# Editing a nanobody against a bacterial DUF1579 domain-containing protein

Target, a bacterial DUF1579 domain-containing protein: MMKPRFFLSSIVILALAQLALAQEPGKMPKPGPEHKKLDYFVGKWTGSADMKGSPYGPAGTYSSTDDCQWFAGGFSVVCHSDGKGPMGPMKGLGIISYDPEEKTYSYYGIDNMGMAELAKGTVEGDTWSFTSESKMGGKEVKSRYSMKELSPTSYGFKWEVQGEDGSWSTLMEGKESKLGAKTGGKAEPGEAKTK

Starting nanobody, numbered sequentially rather than by an antibody scheme: EVQLVESGGGLVQPGGSLRLSCAASGFTISSSSIIGWVRRAPGKGEELVAYINLGEGSTWYADSVKGRFTISADISKNTAYLQMNSLRVEDTAVYYCARASRSFFGVPLLLYWGQGTLVTVSS

The predicted pose of the binder on its target:
């Protein structure tokens, strides 16, 4: 005796719904909430940090200026950076993006020394974390950058490297502050902004 | 593939000299590069020995080697060098060539190392 209903209809309806969503031609994808969280980084920033002496570099004070702007479409933020420390100045270009399928942020950075870096990241509340790996002397070395939003115009950060025993050591620690933070509340759209 | 290959290590008596070479392949040492040397002595951790900033033409040396070691690079040969003079027993170590790469905040750090070459200073 046949049971000719119900289960087949449910499967077909679900499959058609999935196909209809996948087959909306002509719709441009729009930035989602996770892309929009990148707005935090948009603006001009100054940073300062202390670095501990290590095999990776001498101890000293580092400083930077960072100019971050939305890229067309609102999916990625592009930053131009000028850094300076004991080993000298460095110019960088970084791209911060989000992949909704993998649910991860990414950072792709290049510099004036011909190198590139890729890091993967997450945000939870006010805390961002990016990790990367590189091979050094035949060993994988993990690093992570954590950033804690302190206010809309400032964040603290640290850079950590994983030792062979799996423990994390902080090699650099500092803060970033947005330029113009001392002007009080946000200025009206004025001549200074339009210049 | 990107590689840094060190050579020129060996056995030398105290007061002697060696010249280490670091041949780069898979990337170009350029006038904006920062190249350094790191050493690991037996039973000790890694120590930054020297670096050169080719853009500024500036150098840095650890106090333990200052006045005895000289770092240089020849861009046309894609090679960096460490001239080690007046060698001491405490200079015995594996020496790694390193290049700077960019961290997330645009800070140059010597994160990429070669495989190393052994220098033994012994009478």
């Amino acid at each position: 005796m046949m049971k000719p209903r119900f289960f087949l209809s449910s499967i077909v309806i679900l499959a058609l719904a999935q196909l209809a969503l996948a087959q909306e031609p002509g719709k441009m994808p729009k930035p989602g909430p996770e892309h929009k969280k990148l707005d935090y980084f948009v603006g001009k920033w100054t940073g300062s940090a202390d670095m501990k002496g290590s095999p990776y570099g001498p101890a000293g004070t580092y400083s930077s200026t960072d100019d971050c702007q939305w890229f067309a479409g609102g999916f990625s933020v592009v930053c131009h950076s000028d850094g300076k420390g004991p080993m000298g100045p460095m110019k960088g270009l970084g791209i911060i993006s989000y992949d909704p399928e993998e649910k991860t942020y990414s950072y792709y950075g290049i510099d004036n020394m011909g190198m590139a870096e890729l890091a993967k990241g997450t945000v939870e509340g006010d805390t961002w974390s990016f990790t990367s790996e590189s091979k050094m002397g035949g060993k994988e070395v993990k690093s992570r950058y954590s950033m804690k939003e302190l206010s809309p115009t400032s964040y603290g950060f640290k850079w950590e490297v994983q030792g062979e025993d799996g423990s994390w050591s902080t090699l650099m620690e500092g803060k970033e502050s947005k330029l113009g933070a001392k002007t009080g509340g946000k200025a009206e759209p004025g001549e200074a902004k339009t210049k | 593939e990107v590689q840094l290959v060190e050579s020129g290590g060996g056995l030398v008596q105290p007061g002697g000299s060696l010249r280490l070479s670091c041949a780069a392949s898979g990337f170009t040492i350029s006038s904006s590069s920062i190249i350094g040397w790191v050493r690991r002595a037996p039973g000790k951790g890694e120590e930054l020995v020297a670096y050169i900033n080719l853009g500024e033409g500036s150098t840095w040396y650890a106090d333990s080697v200052k006045g005895r070691f000289t770092i240089s690079a020849d861009i046309s040969k894609n090679t960096a060098y460490l001239q080690m003079n007046s060698l001491r027993v405490e200079d015995t170590a594996v020496y790694y060539c390193a290049r700077a790469s960019r961290s997330f905040f645009g800070v140059p750090l010597l994160l990429y190392w070669g495989q190393g070459t052994l220098v033994t200073v012994s009478s």

All structures and outcomes here were computed, not measured in an experiment.

1. F105A trimmed a CDR3 ring that lay against target M147 and F157. The design was predicted to perform like its parent, the starting nanobody, which was kept. A105 touched target Y145 and M172 instead, and binder S103 reached target W159, perhaps offsetting the missing ring.

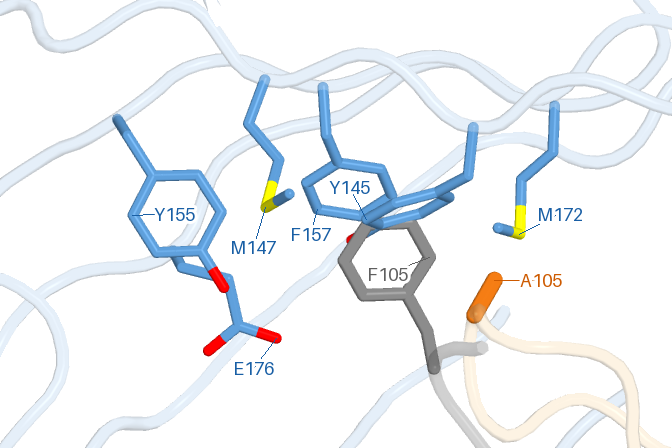
F105A near target Y145, M147, F157 and M172, with the old side chain gray, the new one orange and target residues blue. Dashes in these pictures mark polar contacts in a single prediction; the description keeps to bonds found in a majority of the models.

2. N53G, R99G and P108L came together. N53 in CDR2 and R99 in CDR3 had hydrogen-bonded to the target backbone at M87 and M113, respectively. R99 also touched target M115, and P108 touched target M90. This form was predicted to grip less tightly and was dropped. L108 still met M90, but neither glycine held a steady contact, so the lost hydrogen bonds were a plausible cause.

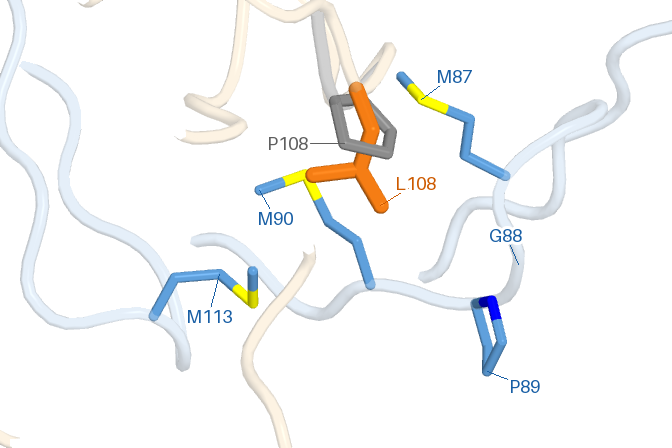
P108L near target M87, M90 and M113.

3. L110W enlarged a CDR3 leucine that sat against target Y56 and M87 and shared a backbone hydrogen bond with Y56. In silico, affinity fell sharply, and the parent stayed. Tryptophan touched both residues but lost the bond, while binder L109 and L111 lost target M51 and W159, respectively. The bulky ring probably displaced this stretch of loop.

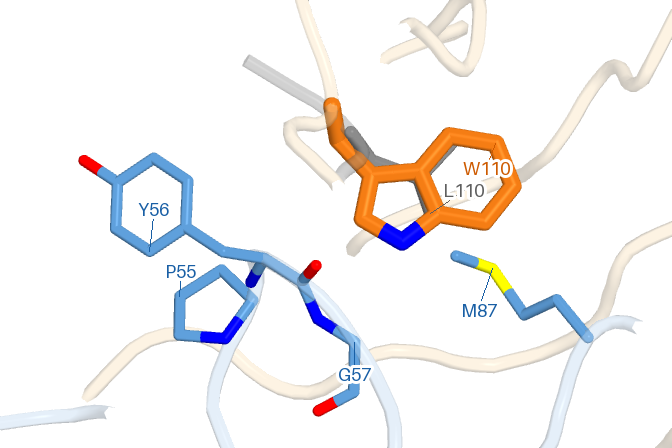
L110W beside target Y56 and M87.

4. S58K, at a CDR2 position with no steady target contact, was paired with F105A, again removing the ring from target M147 and F157. The design was predicted to outperform the parent and replaced it. A105 touched target Y145, and binder S103, L109 and L111 gained target W159, M172 and M136, respectively. Since F105A alone had been neutral, S58K appeared to make the difference, although K58 had no steady contact to explain it.

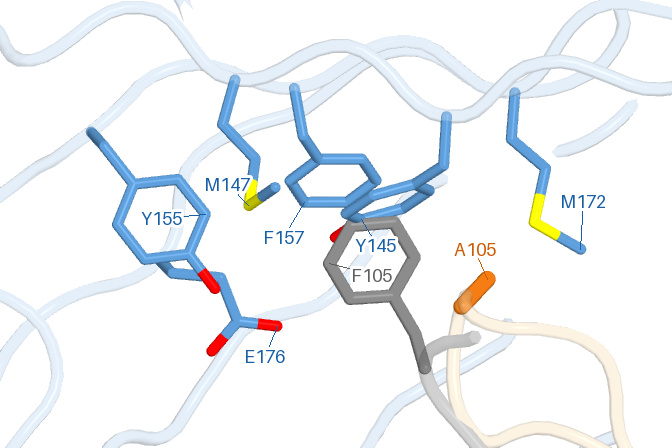
F105A near target Y145, M147 and F157.

5. E56D, L109I and L110Y spanned CDR2 and CDR3. E56 had grazed target residues 87–89, L109 had nestled among target M51, Y56, Y62, W159 and M172, and L110 had held target Y56 and M87. The modelled grip was far weaker, and the edits were discarded. Y110 kept leucine's contacts, but D56 had no steady partner and I109 retained only W159. Isoleucine, which branches close to the backbone, may have fitted that hydrophobic cluster poorly, though its effect was not isolated.

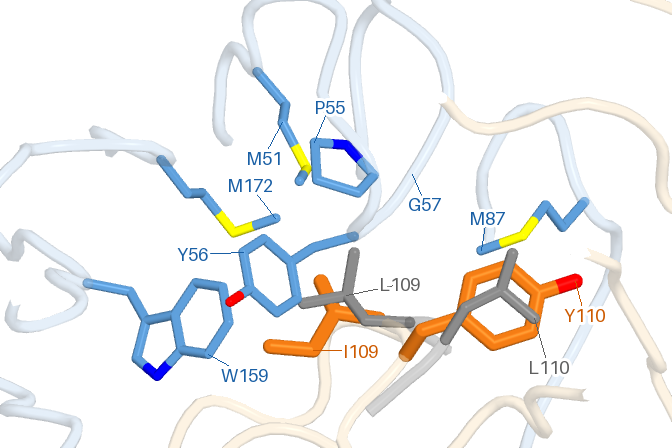
L109I and L110Y among target M51, Y56, M87 and W159.

6. I34W enlarged a CDR1 residue touching target M87 and M113, while F104A removed a CDR3 ring from among target Y107, F130, Y145 and M147. Computed affinity dropped steeply, so neither was kept. W34 met target M87 and G88, and A104 retained only its backbone hydrogen bond to target E117. Emptying that largely aromatic pocket was probably costly, but the tryptophan may also have contributed.

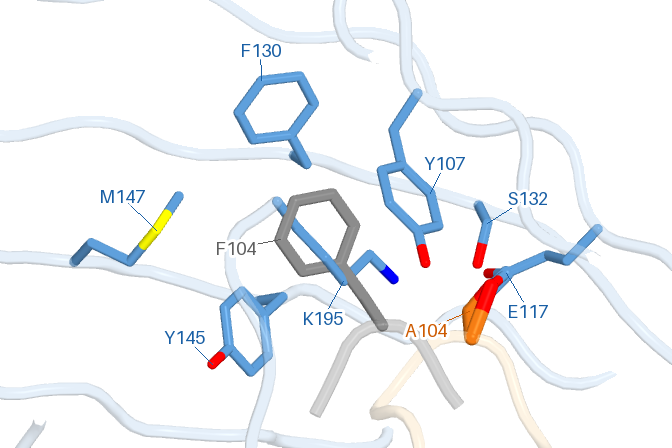
F104A among target Y107, F130, Y145 and M147.

7. S101I, P108M and L110K all lay in CDR3. On the target, S101 had touched M115, P108 had touched K84 and M90, and L110 had held Y56 and M87. The design was predicted to fall far short of the parent and was dropped. I101 stayed on M115, but M108 moved to target W159, and K110 formed a salt bridge with target E117 and a hydrogen bond with S134. The new polar contacts apparently could not replace the loop's hydrophobic seating.

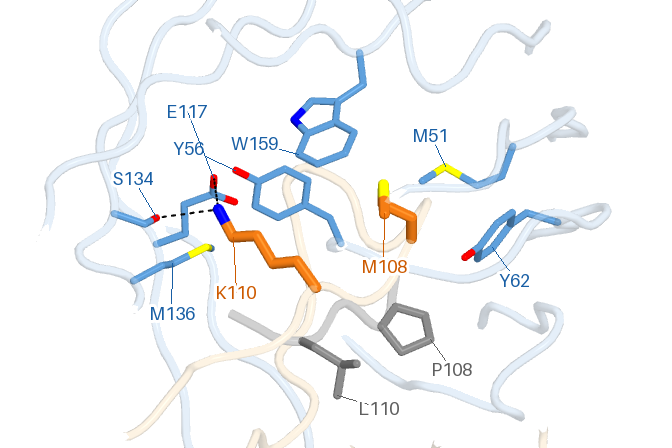
P108M and L110K near target Y56, E117, S134 and W159, with the parent overlaid on the new pose.

8. N53S shortened the CDR2 side chain that hydrogen-bonded to the backbone of target M87. This form was predicted to grip about as tightly, and the parent was retained. Serine made the same bond, suggesting that either small polar residue could do the job.

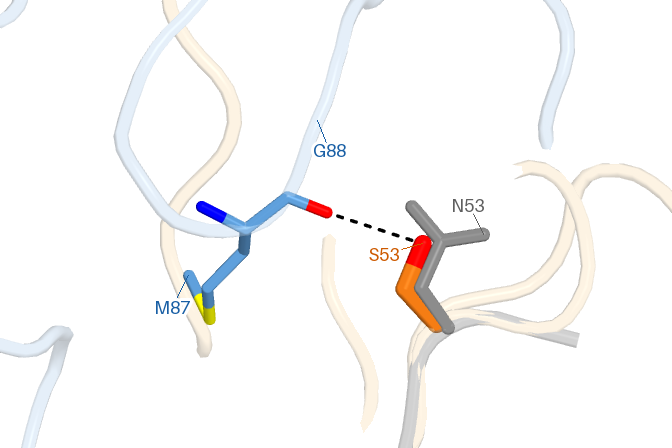
N53S beside target M87 and G88.

9. S103G, L109M and L111P changed CDR3 residues that all touched target W159. L109 also filled its hydrophobic cluster, and L111 met target Y56 and M136. In silico, affinity was much lower, and the edits were set aside. M109 kept only W159, while G103 and P111 merely brushed the target. Binder W113 and G114 also lost their backbone hydrogen bonds with target K135 and G137, possibly because proline constrained the nearby chain.

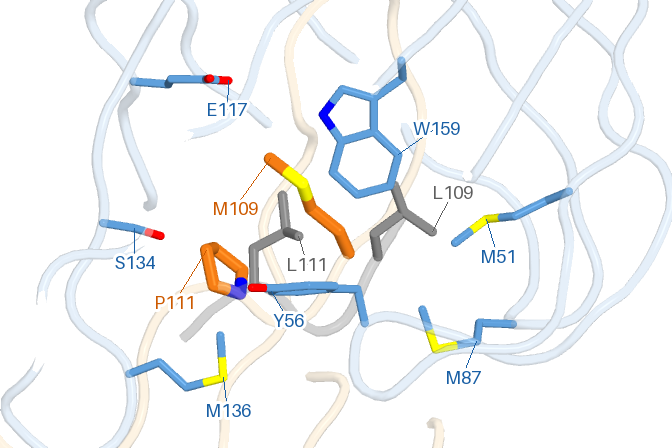
L109M and L111P near target M51, Y56, M136 and W159.

10. A100S added a hydroxyl to a CDR3 residue grazing target M113 and M115, and L109I reshaped the leucine in the cluster around target Y56 and W159. The design was predicted to underperform the parent, which stayed. S100 still only grazed its neighbours, and I109 again kept just W159. As with methionine, this suggested that hydrophobicity without leucine's shape was insufficient, though position 109 was never edited alone.

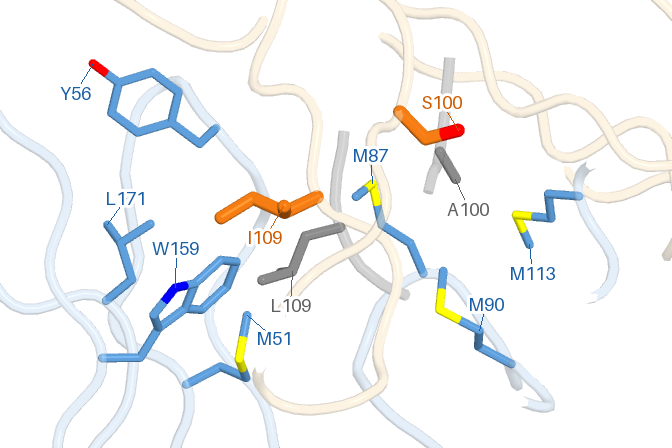
L109I and A100S near target M51, Y56, M113 and W159.

11. S101T, P108I and L110E replaced the residues resting on target M115, on K84 and M90, and on Y56 and M87, respectively. This form was expected to grip less tightly and was not kept. The pose shifted: T101 only skimmed M115, I108 met target Y56 and W159, and E110 moved to target M136. A charged side chain probably suited leucine's nonpolar site poorly.

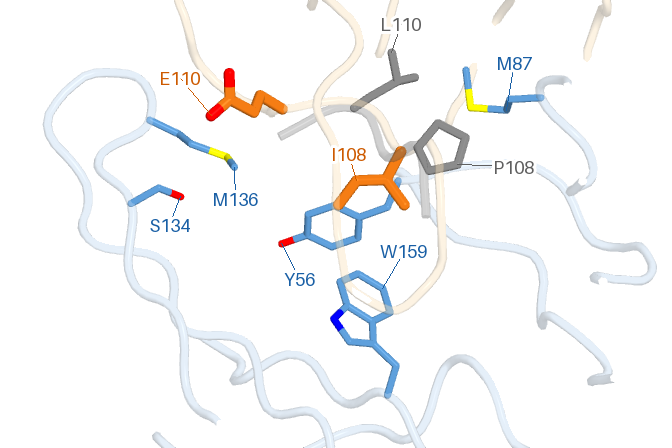
P108I and L110E near target Y56, M136 and W159, with the parent overlaid on the new pose.

12. L110Y, now alone, replaced the leucine holding target Y56 and M87. Computed affinity fell greatly, leaving the parent in place. Y110 lost both partners and the backbone bond, only brushing target M136, and binder L109 also lost Y56. As with tryptophan, the site seemed to accommodate an aromatic ring badly.

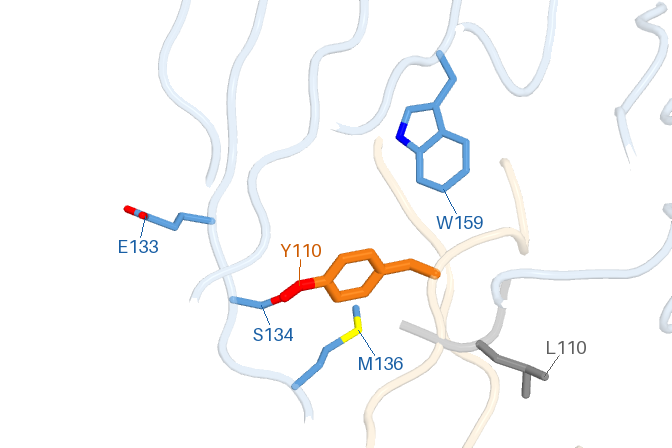
L110Y near target S134, M136 and W159, with the parent overlaid on the new pose.

13. F104M exchanged the ring among target Y107, F130, Y145 and M147 for a flexible thioether. The design was predicted to outperform the parent and took its place. M104 lay against F130 and Y145 and kept the backbone bond to target E117. The contacts alone did not explain the gain, but methionine may have settled more easily than phenylalanine while filling space that alanine left empty.

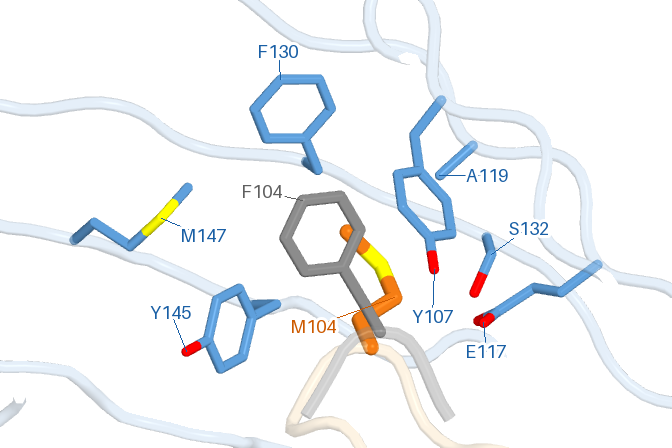
F104M among target Y107, E117, F130 and Y145.

14. S101A, V107P and P108A altered CDR3. On the target, S101 had touched M115, V107 had touched Y62, S63 and M172, and P108 had touched K84 and M90. This form was predicted to grip more tightly and became the parent. A101 kept M115, P107 met target M51, Y62 and M172, and A108 made only glancing contacts. Moving the proline may have favored a better-fitting turn, but no single edit could be credited.

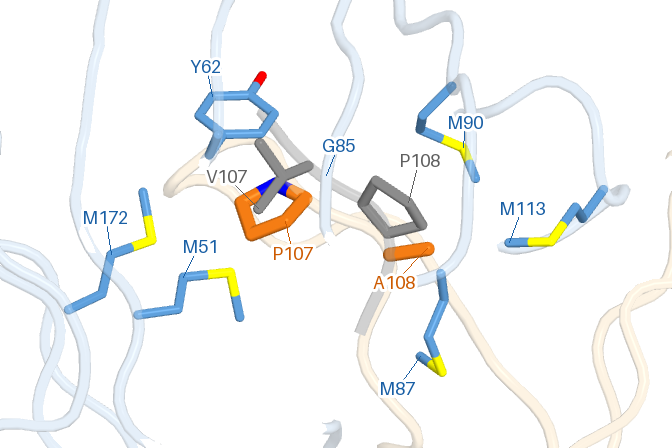
V107P and P108A near target M51, Y62, M90 and M172.

15. R99K, G106A and L110I were chemically conservative CDR3 edits. R99 had engaged target M113 and M115, the G106 backbone had hydrogen-bonded to target Y62, and L110 had held target Y56 and M87. In silico, affinity dropped sharply, and the parent was kept. K99 and I110 preserved their predecessors' contacts, whereas A106 leaned on target Y62 and M172 without the bond. The turn may have needed glycine's backbone freedom, though the other edits could not be cleared.

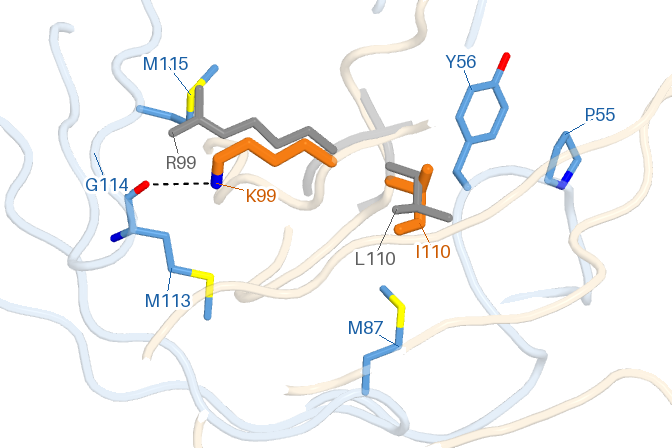
L110I and R99K near target Y56, M87, M113 and M115.

16. Y51M, M104L and A105V were combined. Y51 in CDR2 had touched target P58 and M87 and hydrogen-bonded to the P86 backbone. M104 had sat among target Y107, F130 and Y145, and A105 against target Y145, W159 and M172. The design was predicted to underperform the parent and was dropped. Binder M51 lost the hydrogen bond, L104 traded target F130 for A119, and V105 added target F157. The lost bond or altered pocket fit may have outweighed that addition.

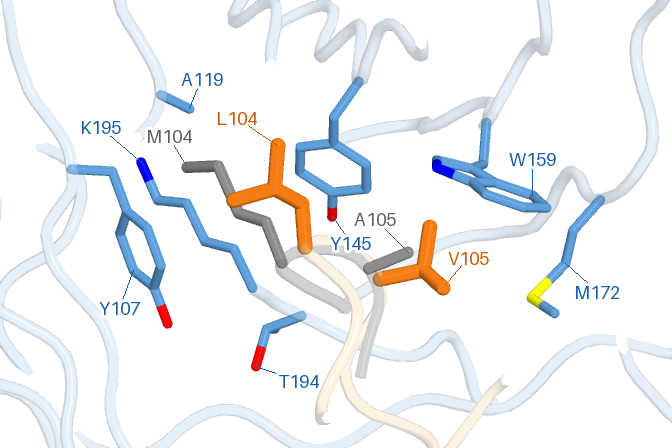
M104L and A105V near target Y107, A119, Y145 and W159.

The best overall was design 14, predicted to bind far better than the start. It carried S58K, S101A, F104M, F105A, V107P and P108A.

Final sequence: EVQLVESGGGLVQPGGSLRLSCAASGFTISSSSIIGWVRRAPGKGEELVAYINLGEGKTWYADSVKGRFTISADISKNTAYLQMNSLRVEDTAVYYCARAARSMAGPALLLYWGQGTLVTVSS

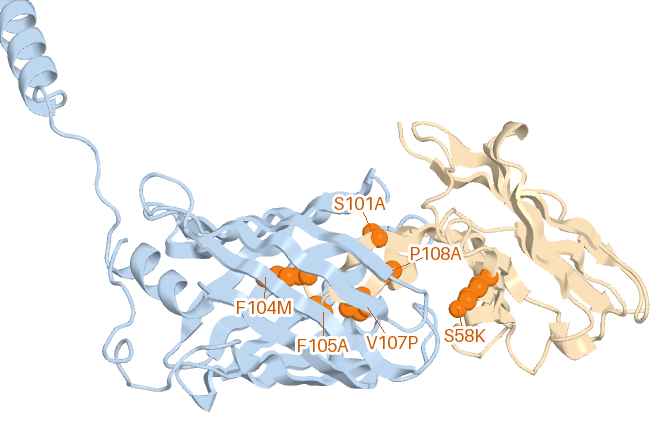
The final complex, with the target pale blue, the binder pale orange and side chains that differ from the start as orange spheres.

For this target, the predictions favored a CDR3 closely fitted to a surface rich in methionines and aromatics. The clearest preference was leucine at binder position 110, against target Y56 and M87. Aromatic replacements failed on their own, and every combination that changed it also lost ground. Leucines at 109 and 111 appeared useful near target W159, though that evidence came from combined edits. Position 104 favored a sizeable hydrophobic side chain, with methionine ahead of phenylalanine, while alanine sufficed at 105. The best loop had glycine at 106, proline at 107 and alanines at 101 and 108.

Around that core, the favored designs kept hydrogen bonds to the target backbone from binder Y51, R99 and either asparagine or serine at 53. They also carried lysine at 58, whose benefit remained unexplained. The predictions argued against rings or charges at 110, emptying the pocket at 104, proline at 111, and assuming that isoleucine could stand in for leucine.